The target was phenol hydroxylase from Betaproteobacteria, or possibly one domain of it. Its site combined an acidic helical stretch with neighbouring loops that offered hydrophobic side chains and exposed backbone.

Target sequence: MTKTITSPTDLVCEIKQKFVRVKEVRPDGLVCFEFAIAWPELFVDLMLPQSAFDDFCVRQQVTFLVD

Starting antibody Fv: VH: EVQLVESGGGLVQPGGSLRLSCAASGFTISKYRMNWVRQAPGKGLEWVGEIYNYFGESTTHYAESVKGRFTISRDDSKNSLYLQMNSLKTEDTAVYYCARRDRFIDSSNRLVYTMDPWGQGTTVTVSS VL: DIVMTQTPLSLSVTPGQPASISCKSSQSDDEELLSRYINWVLQKPGQSPQRLIYEVSNRASGVPDRFSGSGSGTDFTLKISRVEAEDVGVYYCMQTYSHLTFGQGTKLEIK

Every structure and binding outcome here was computed, and none was measured. Numbering runs sequentially along each chain. Binder residues are marked heavy or light, and unmarked residues belong to the target.

In the starting model, heavy R33 and heavy R101 formed salt bridges with D55, and heavy R103 formed one with D54. Heavy L111 and heavy Y113 lay along the helix, heavy Y52 met S51, and heavy I105 and heavy N109 reached F64. The light chain gathered around V58 and Q61.

## Candidate 1: light Y97

Introducing light Y97->G brought a steep decline in predicted binding. The tyrosine had rested against V58, and with glycine the binder could not be placed reliably. Removing the ring probably uncovered a hydrophobic patch, and glycine may also have loosened CDR-L3. The starting sequence remained the working design.

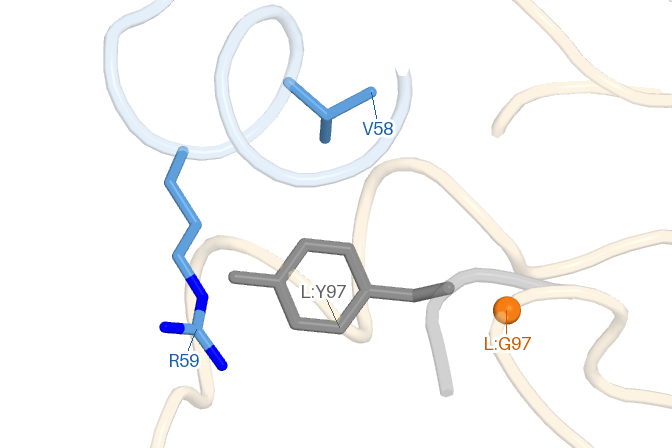
Light Y97->G near V58 and R59, with the old side chain gray, the new one orange and target residues blue. In every panel, a dashed line is a polar contact in that particular model; the text follows the consensus of the predictions, so the two can differ.

## Candidate 2: heavy N109 and light Y37

Carrying heavy N109->G + light Y37->F, the binder was predicted to bind about as before. Glycine kept the main-chain hydrogen bond to F64, which needs no side chain, but lost the packing there. Phenylalanine still covered V58 but had no hydroxyl for Q61. Heavy L111 also left C57 and F64, and heavy Y113 lost its bond to the D54 backbone. These losses apparently cost little, but the pair was not kept.

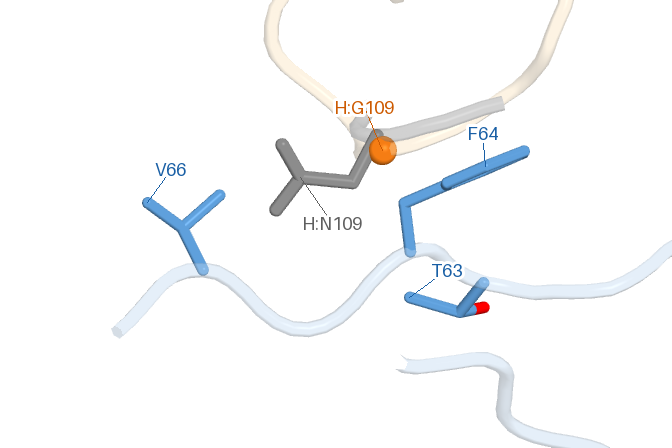
Heavy N109->G beside T63, F64 and V66.

## Candidate 3: heavy R103

Modelling heavy R103->Y against the target placed it far below the working design. Arginine had lain against D54 and paired with its charge, whereas the variant had no dependable pose. Tyrosine offers bulk and a hydroxyl but cannot form a salt bridge, the likely reason it was a poor replacement.

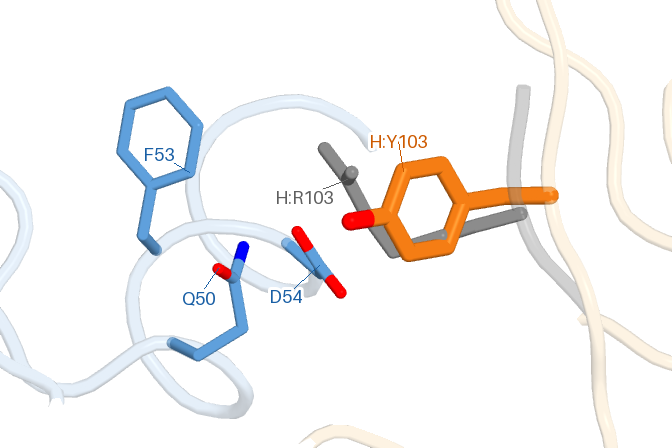
Heavy R103->Y laid onto the earlier pose, with Q50, F53 and D54.

## Candidate 4: heavy Y54 and F55

With heavy Y54->A + heavy F55->R, the binder's predicted rank fell far below the working design. Both rings had only grazed P49, so their contacts hardly explain why no convincing complex emerged. They may have supported the shape of CDR-H2, though neither substitution was tested alone.

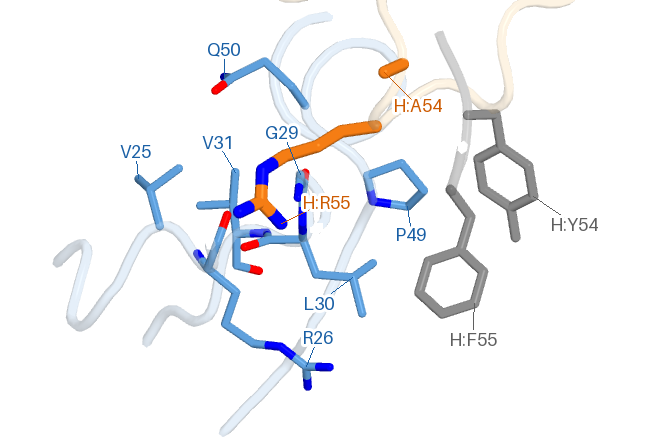
Heavy Y54->A + heavy F55->R laid onto the earlier pose, near target residues including R26, L30, P49 and Q50.

## Candidate 5: heavy Y52 and I105

Introducing heavy Y52->L + heavy I105->W gave a large drop in expected binding. The tyrosine had touched S51 and the isoleucine F64, and after the change the binder's position was uncertain. Leucine may have fitted S51 less well, or tryptophan may have crowded F64, but the two effects could not be separated.

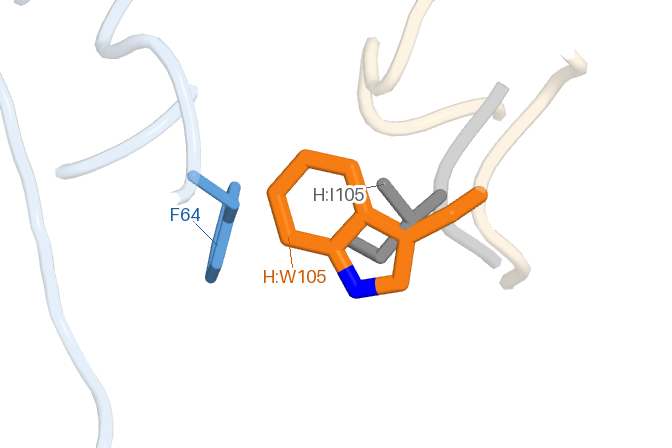
Heavy I105->W superimposed on the earlier pose beside F64.

## Candidate 6: heavy R33

Given heavy R33->L, the binder was predicted to bind less readily. This CDR-H1 arginine had formed a salt bridge with D55, and the leucine variant found no clear placement. A hydrocarbon side chain cannot compensate a carboxylate, so the result suggested that D55, like D54, favored positive partners.

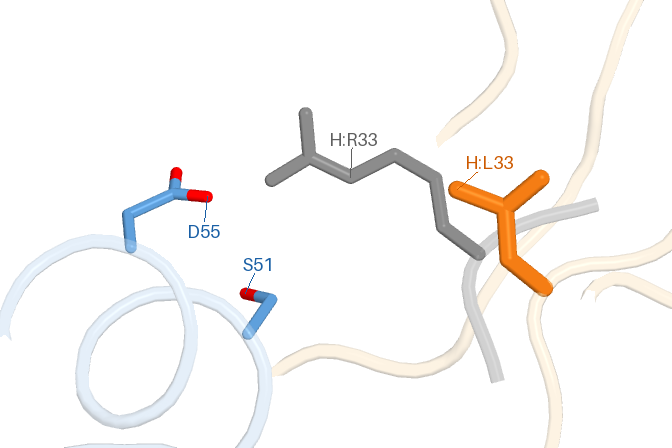
Heavy R33->L with S51 and D55.

## Candidate 7: light L33

Modelling placed light L33->I above the working design. Both side chains leaned on Q61, so the contacts did not explain the gain. Isoleucine branches closer to the backbone and may have steadied CDR-L1 while keeping the same size and hydrophobic character. The substitution was carried forward.

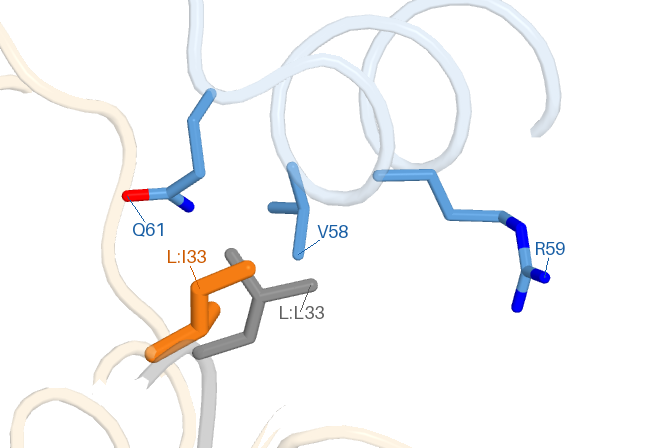
Light L33->I near V58, R59 and Q61.

## Candidate 8: heavy G56 and L111

With heavy G56->R + heavy L111->P, the binder was expected to rank far below the working design. The glycine had no lasting target contact, while the leucine had nestled among D54, C57, V58 and F64. No trustworthy pose remained. Proline could have removed that packing and distorted CDR-H3, although the new arginine may have contributed too.

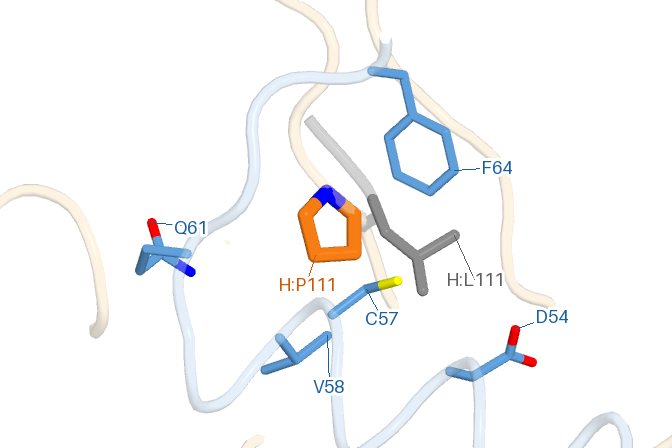
Heavy L111->P laid onto the earlier pose, among D54, C57, V58, Q61 and F64.

## Candidate 9: heavy R103

Introducing heavy R103->H sharply reduced predicted binding. Where arginine had supplied packing and a salt bridge at D54, histidine left the complex poorly defined. Histidine is shorter and mostly uncharged at neutral pH. Together with the tyrosine result, this pointed to a need for reach and positive charge.

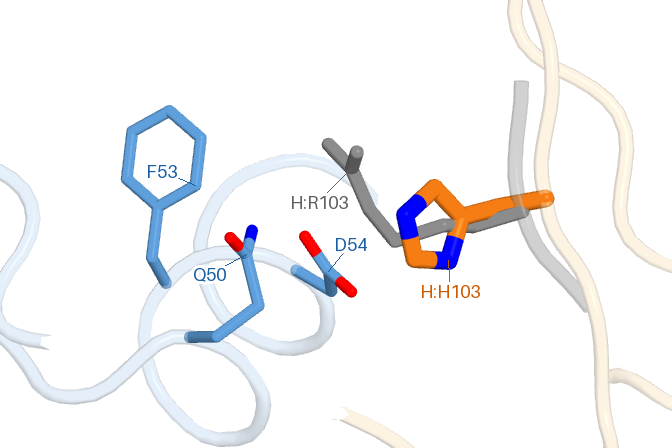
Heavy R103->H superimposed on the earlier pose, with Q50, F53 and D54.

## Candidate 10: heavy F55 and N109

Carrying heavy F55->Y + heavy N109->R, the binder was predicted to bind more readily. Tyrosine settled against P49, which phenylalanine had only brushed. Arginine preserved the packing and main-chain hydrogen bond at F64 and also lay against T63, plausibly because its long side chain could cover more of the loop. Either substitution could have produced the gain, and both entered the working design.

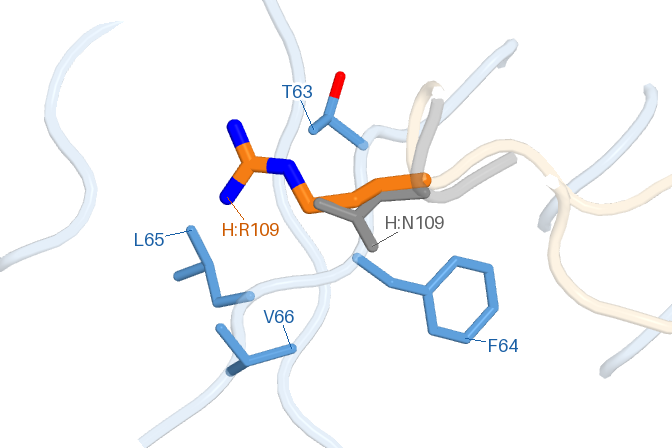
Heavy N109->R alongside T63, F64, L65 and V66.

## Candidate 11: heavy G56

Modelling put heavy G56->P ahead of the working design. Neither residue held a steady contact with the target, but the surroundings shifted. Heavy R33 now touched S51, heavy Y52 hydrogen-bonded to D55 and heavy N53 to S51, while heavy Y54 lost its contact with A52. Proline restricts the backbone and may have held CDR-H2 in a shape suited to the helix. It was retained.

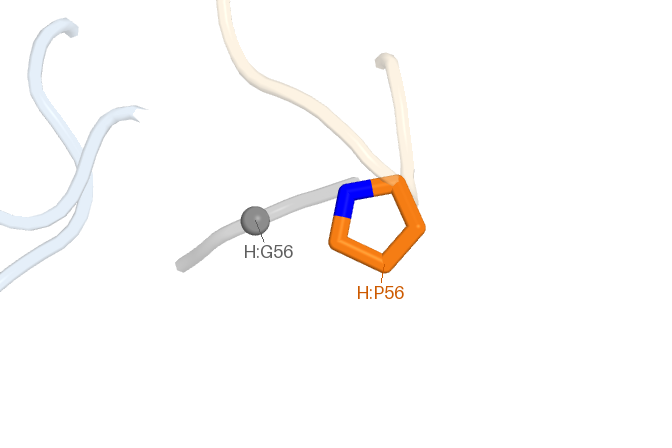
Heavy G56->P with the old binder laid onto the new pose and no target residue close enough to draw.

## Candidate 12: heavy R110

With heavy R110->K, the binder's predicted rank rose above the working design. Arginine had hydrogen-bonded to Q61 and T63. Lysine kept the T63 bond and engaged the backbone of Q61, where its compact amine may have fitted the carbonyl better than a broad guanidinium group. Lysine joined the working design.

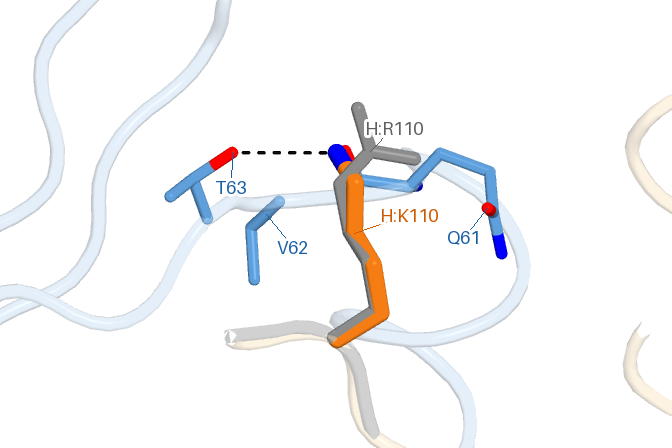
Heavy R110->K facing Q61, V62 and T63.

## Candidate 13: heavy K110

Introducing heavy K110->D caused a large decline in computed binding. Lysine had bonded to T63 and the Q61 backbone, but the aspartate variant could not be positioned with confidence. Unlike lysine or arginine, aspartate is short, negative and unable to donate a hydrogen bond to a carbonyl, any of which could have mattered.

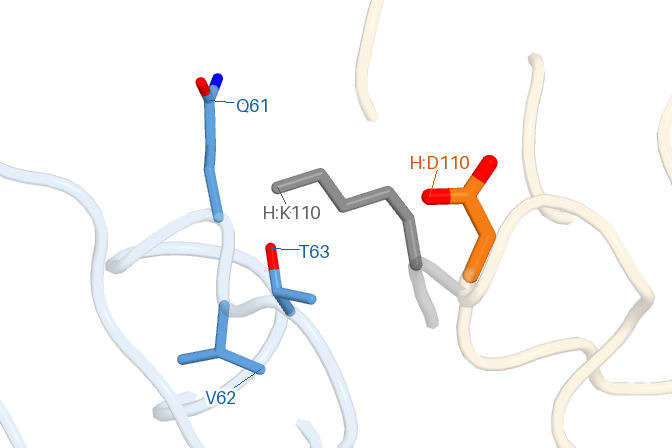
Heavy K110->D near Q61, V62 and T63.

## Candidate 14: heavy Y52 and L111

Given heavy Y52->D + heavy L111->Y, the binder was predicted to bind far less readily. Aspartate still touched S51 but lost the hydrogen bond to D55. The new tyrosine kept leucine's contacts with D54, C57 and F64, adding V58 and a hydrogen bond to D54. Meanwhile heavy N53 lost its bonds to S51, and heavy R33 traded packing on S51 for a bond to its backbone. Repulsion between the aspartate and D55, or strain from the larger ring, may have outweighed the added contacts.

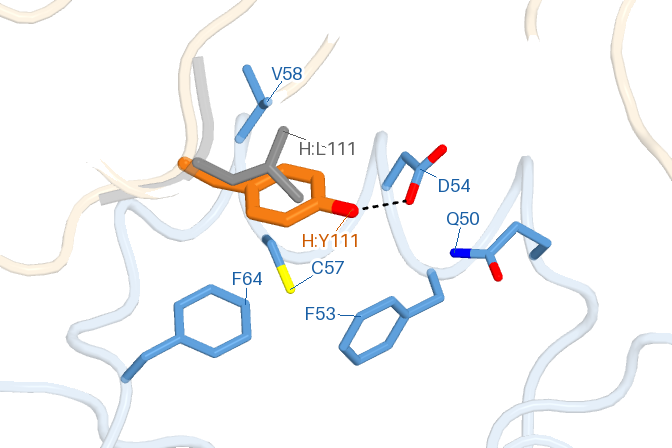
Heavy L111->Y among Q50, F53, D54, C57, V58 and F64.

## Candidate 15: heavy Y52 and L111

Modelling placed heavy Y52->N + heavy L111->V far below the working design. The tyrosine had engaged S51 and D55, and the leucine D54, C57 and F64. Their smaller replacements yielded no reliable complex, perhaps because they fell short of those surfaces. No charge was added this time, but the responsible substitution again remained unknown.

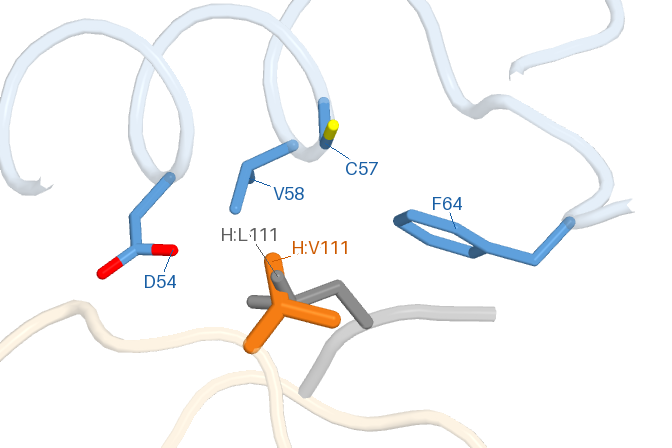
Heavy L111->V with D54, C57, V58 and F64.

## Candidate 16: heavy Y55

With heavy Y55->N, the binder was expected to rank alongside the working design. By this stage the tyrosine rested on D28, whereas asparagine made no persistent contact. The ring's packing therefore seemed dispensable in this background. With nothing gained, tyrosine stayed.

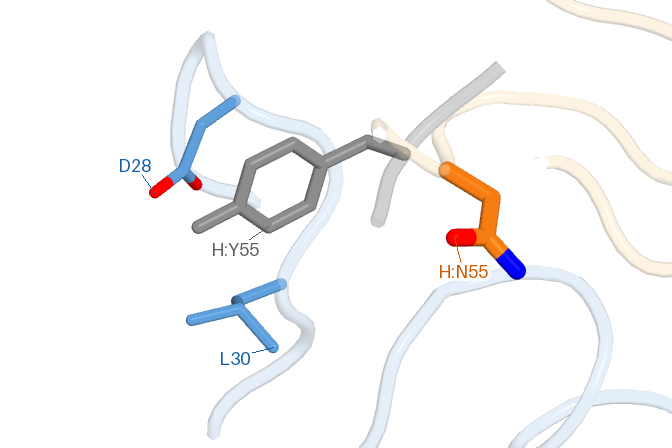
Heavy Y55->N near D28 and L30.

## Candidate 17: light Y37

Introducing light Y37->H produced no appreciable shift in predicted binding. Tyrosine had covered V58 and hydrogen-bonded to Q61, while histidine merely grazed V58. Light R36 also lost its bond to Q61, and light I33 gained a contact with R59 that may have compensated. As with phenylalanine earlier, the hydroxyl appeared optional. The substitution was not adopted.

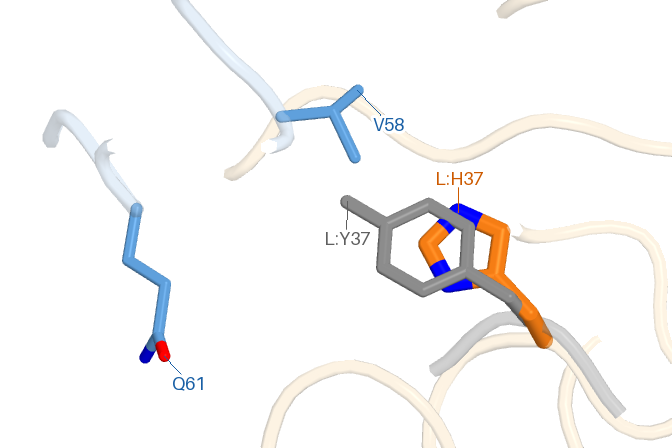
Light Y37->H beside V58 and Q61.

## The resulting design

The best design was candidate 12, which carried light L33->I + heavy F55->Y + heavy G56->P + heavy N109->R + heavy R110->K. Its predicted binding was far better than that of the starting design, and its interface was modelled with confidence.

Final sequence: VH: EVQLVESGGGLVQPGGSLRLSCAASGFTISKYRMNWVRQAPGKGLEWVGEIYNYYPESTTHYAESVKGRFTISRDDSKNSLYLQMNSLKTEDTAVYYCARRDRFIDSSRKLVYTMDPWGQGTTVTVSS VL: DIVMTQTPLSLSVTPGQPASISCKSSQSDDEEILSRYINWVLQKPGQSPQRLIYEVSNRASGVPDRFSGSGSGTDFTLKISRVEAEDVGVYYCMQTYSHLTFGQGTKLEIK

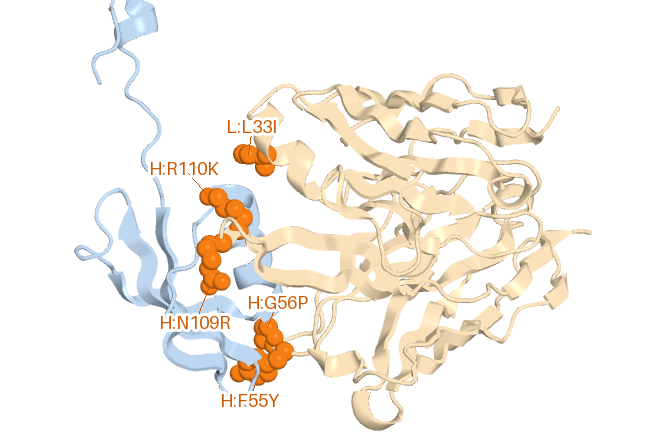
The whole final complex, with the target pale blue, the binder pale orange and side chains that differ from the start as orange spheres.

## What the predictions favored

At the acidic helix, the predictions favored long, positive side chains, with heavy R103 facing D54 and heavy R33 facing D55. Single substitutions supported both assignments. Around them, heavy L111 bridged the helix and F64, heavy I105 met F64, and heavy Y52 engaged S51 and D55. Medium aliphatic residues at the first two positions and tyrosine at the third were the safest choices, although each was changed only in pairs. Heavy Y113 spanned D54, D55 and V58, and heavy N53 bonded to S51, but neither was varied.

Along the loop from Q61 to V66, the models preferred a positive hydrogen-bond donor at heavy 110, with lysine ahead of arginine. Heavy 109 paired with F64 through its backbone, and arginine there added packing, though its separate benefit was untested. Tyrosine at light 97 covered V58 and R59. Proline at heavy 56 and isoleucine at light 33 each improved predicted binding, possibly by shaping their loops, while heavy 55 and light 37 left some room for variation.

The predictions argued against neutral replacements for heavy R33 or heavy R103, an acid at heavy 110, and removal of the side chain at light 97. They also disfavored every pair that disturbed heavy Y52 or heavy L111, and the joint loss of the rings at heavy 54 and 55.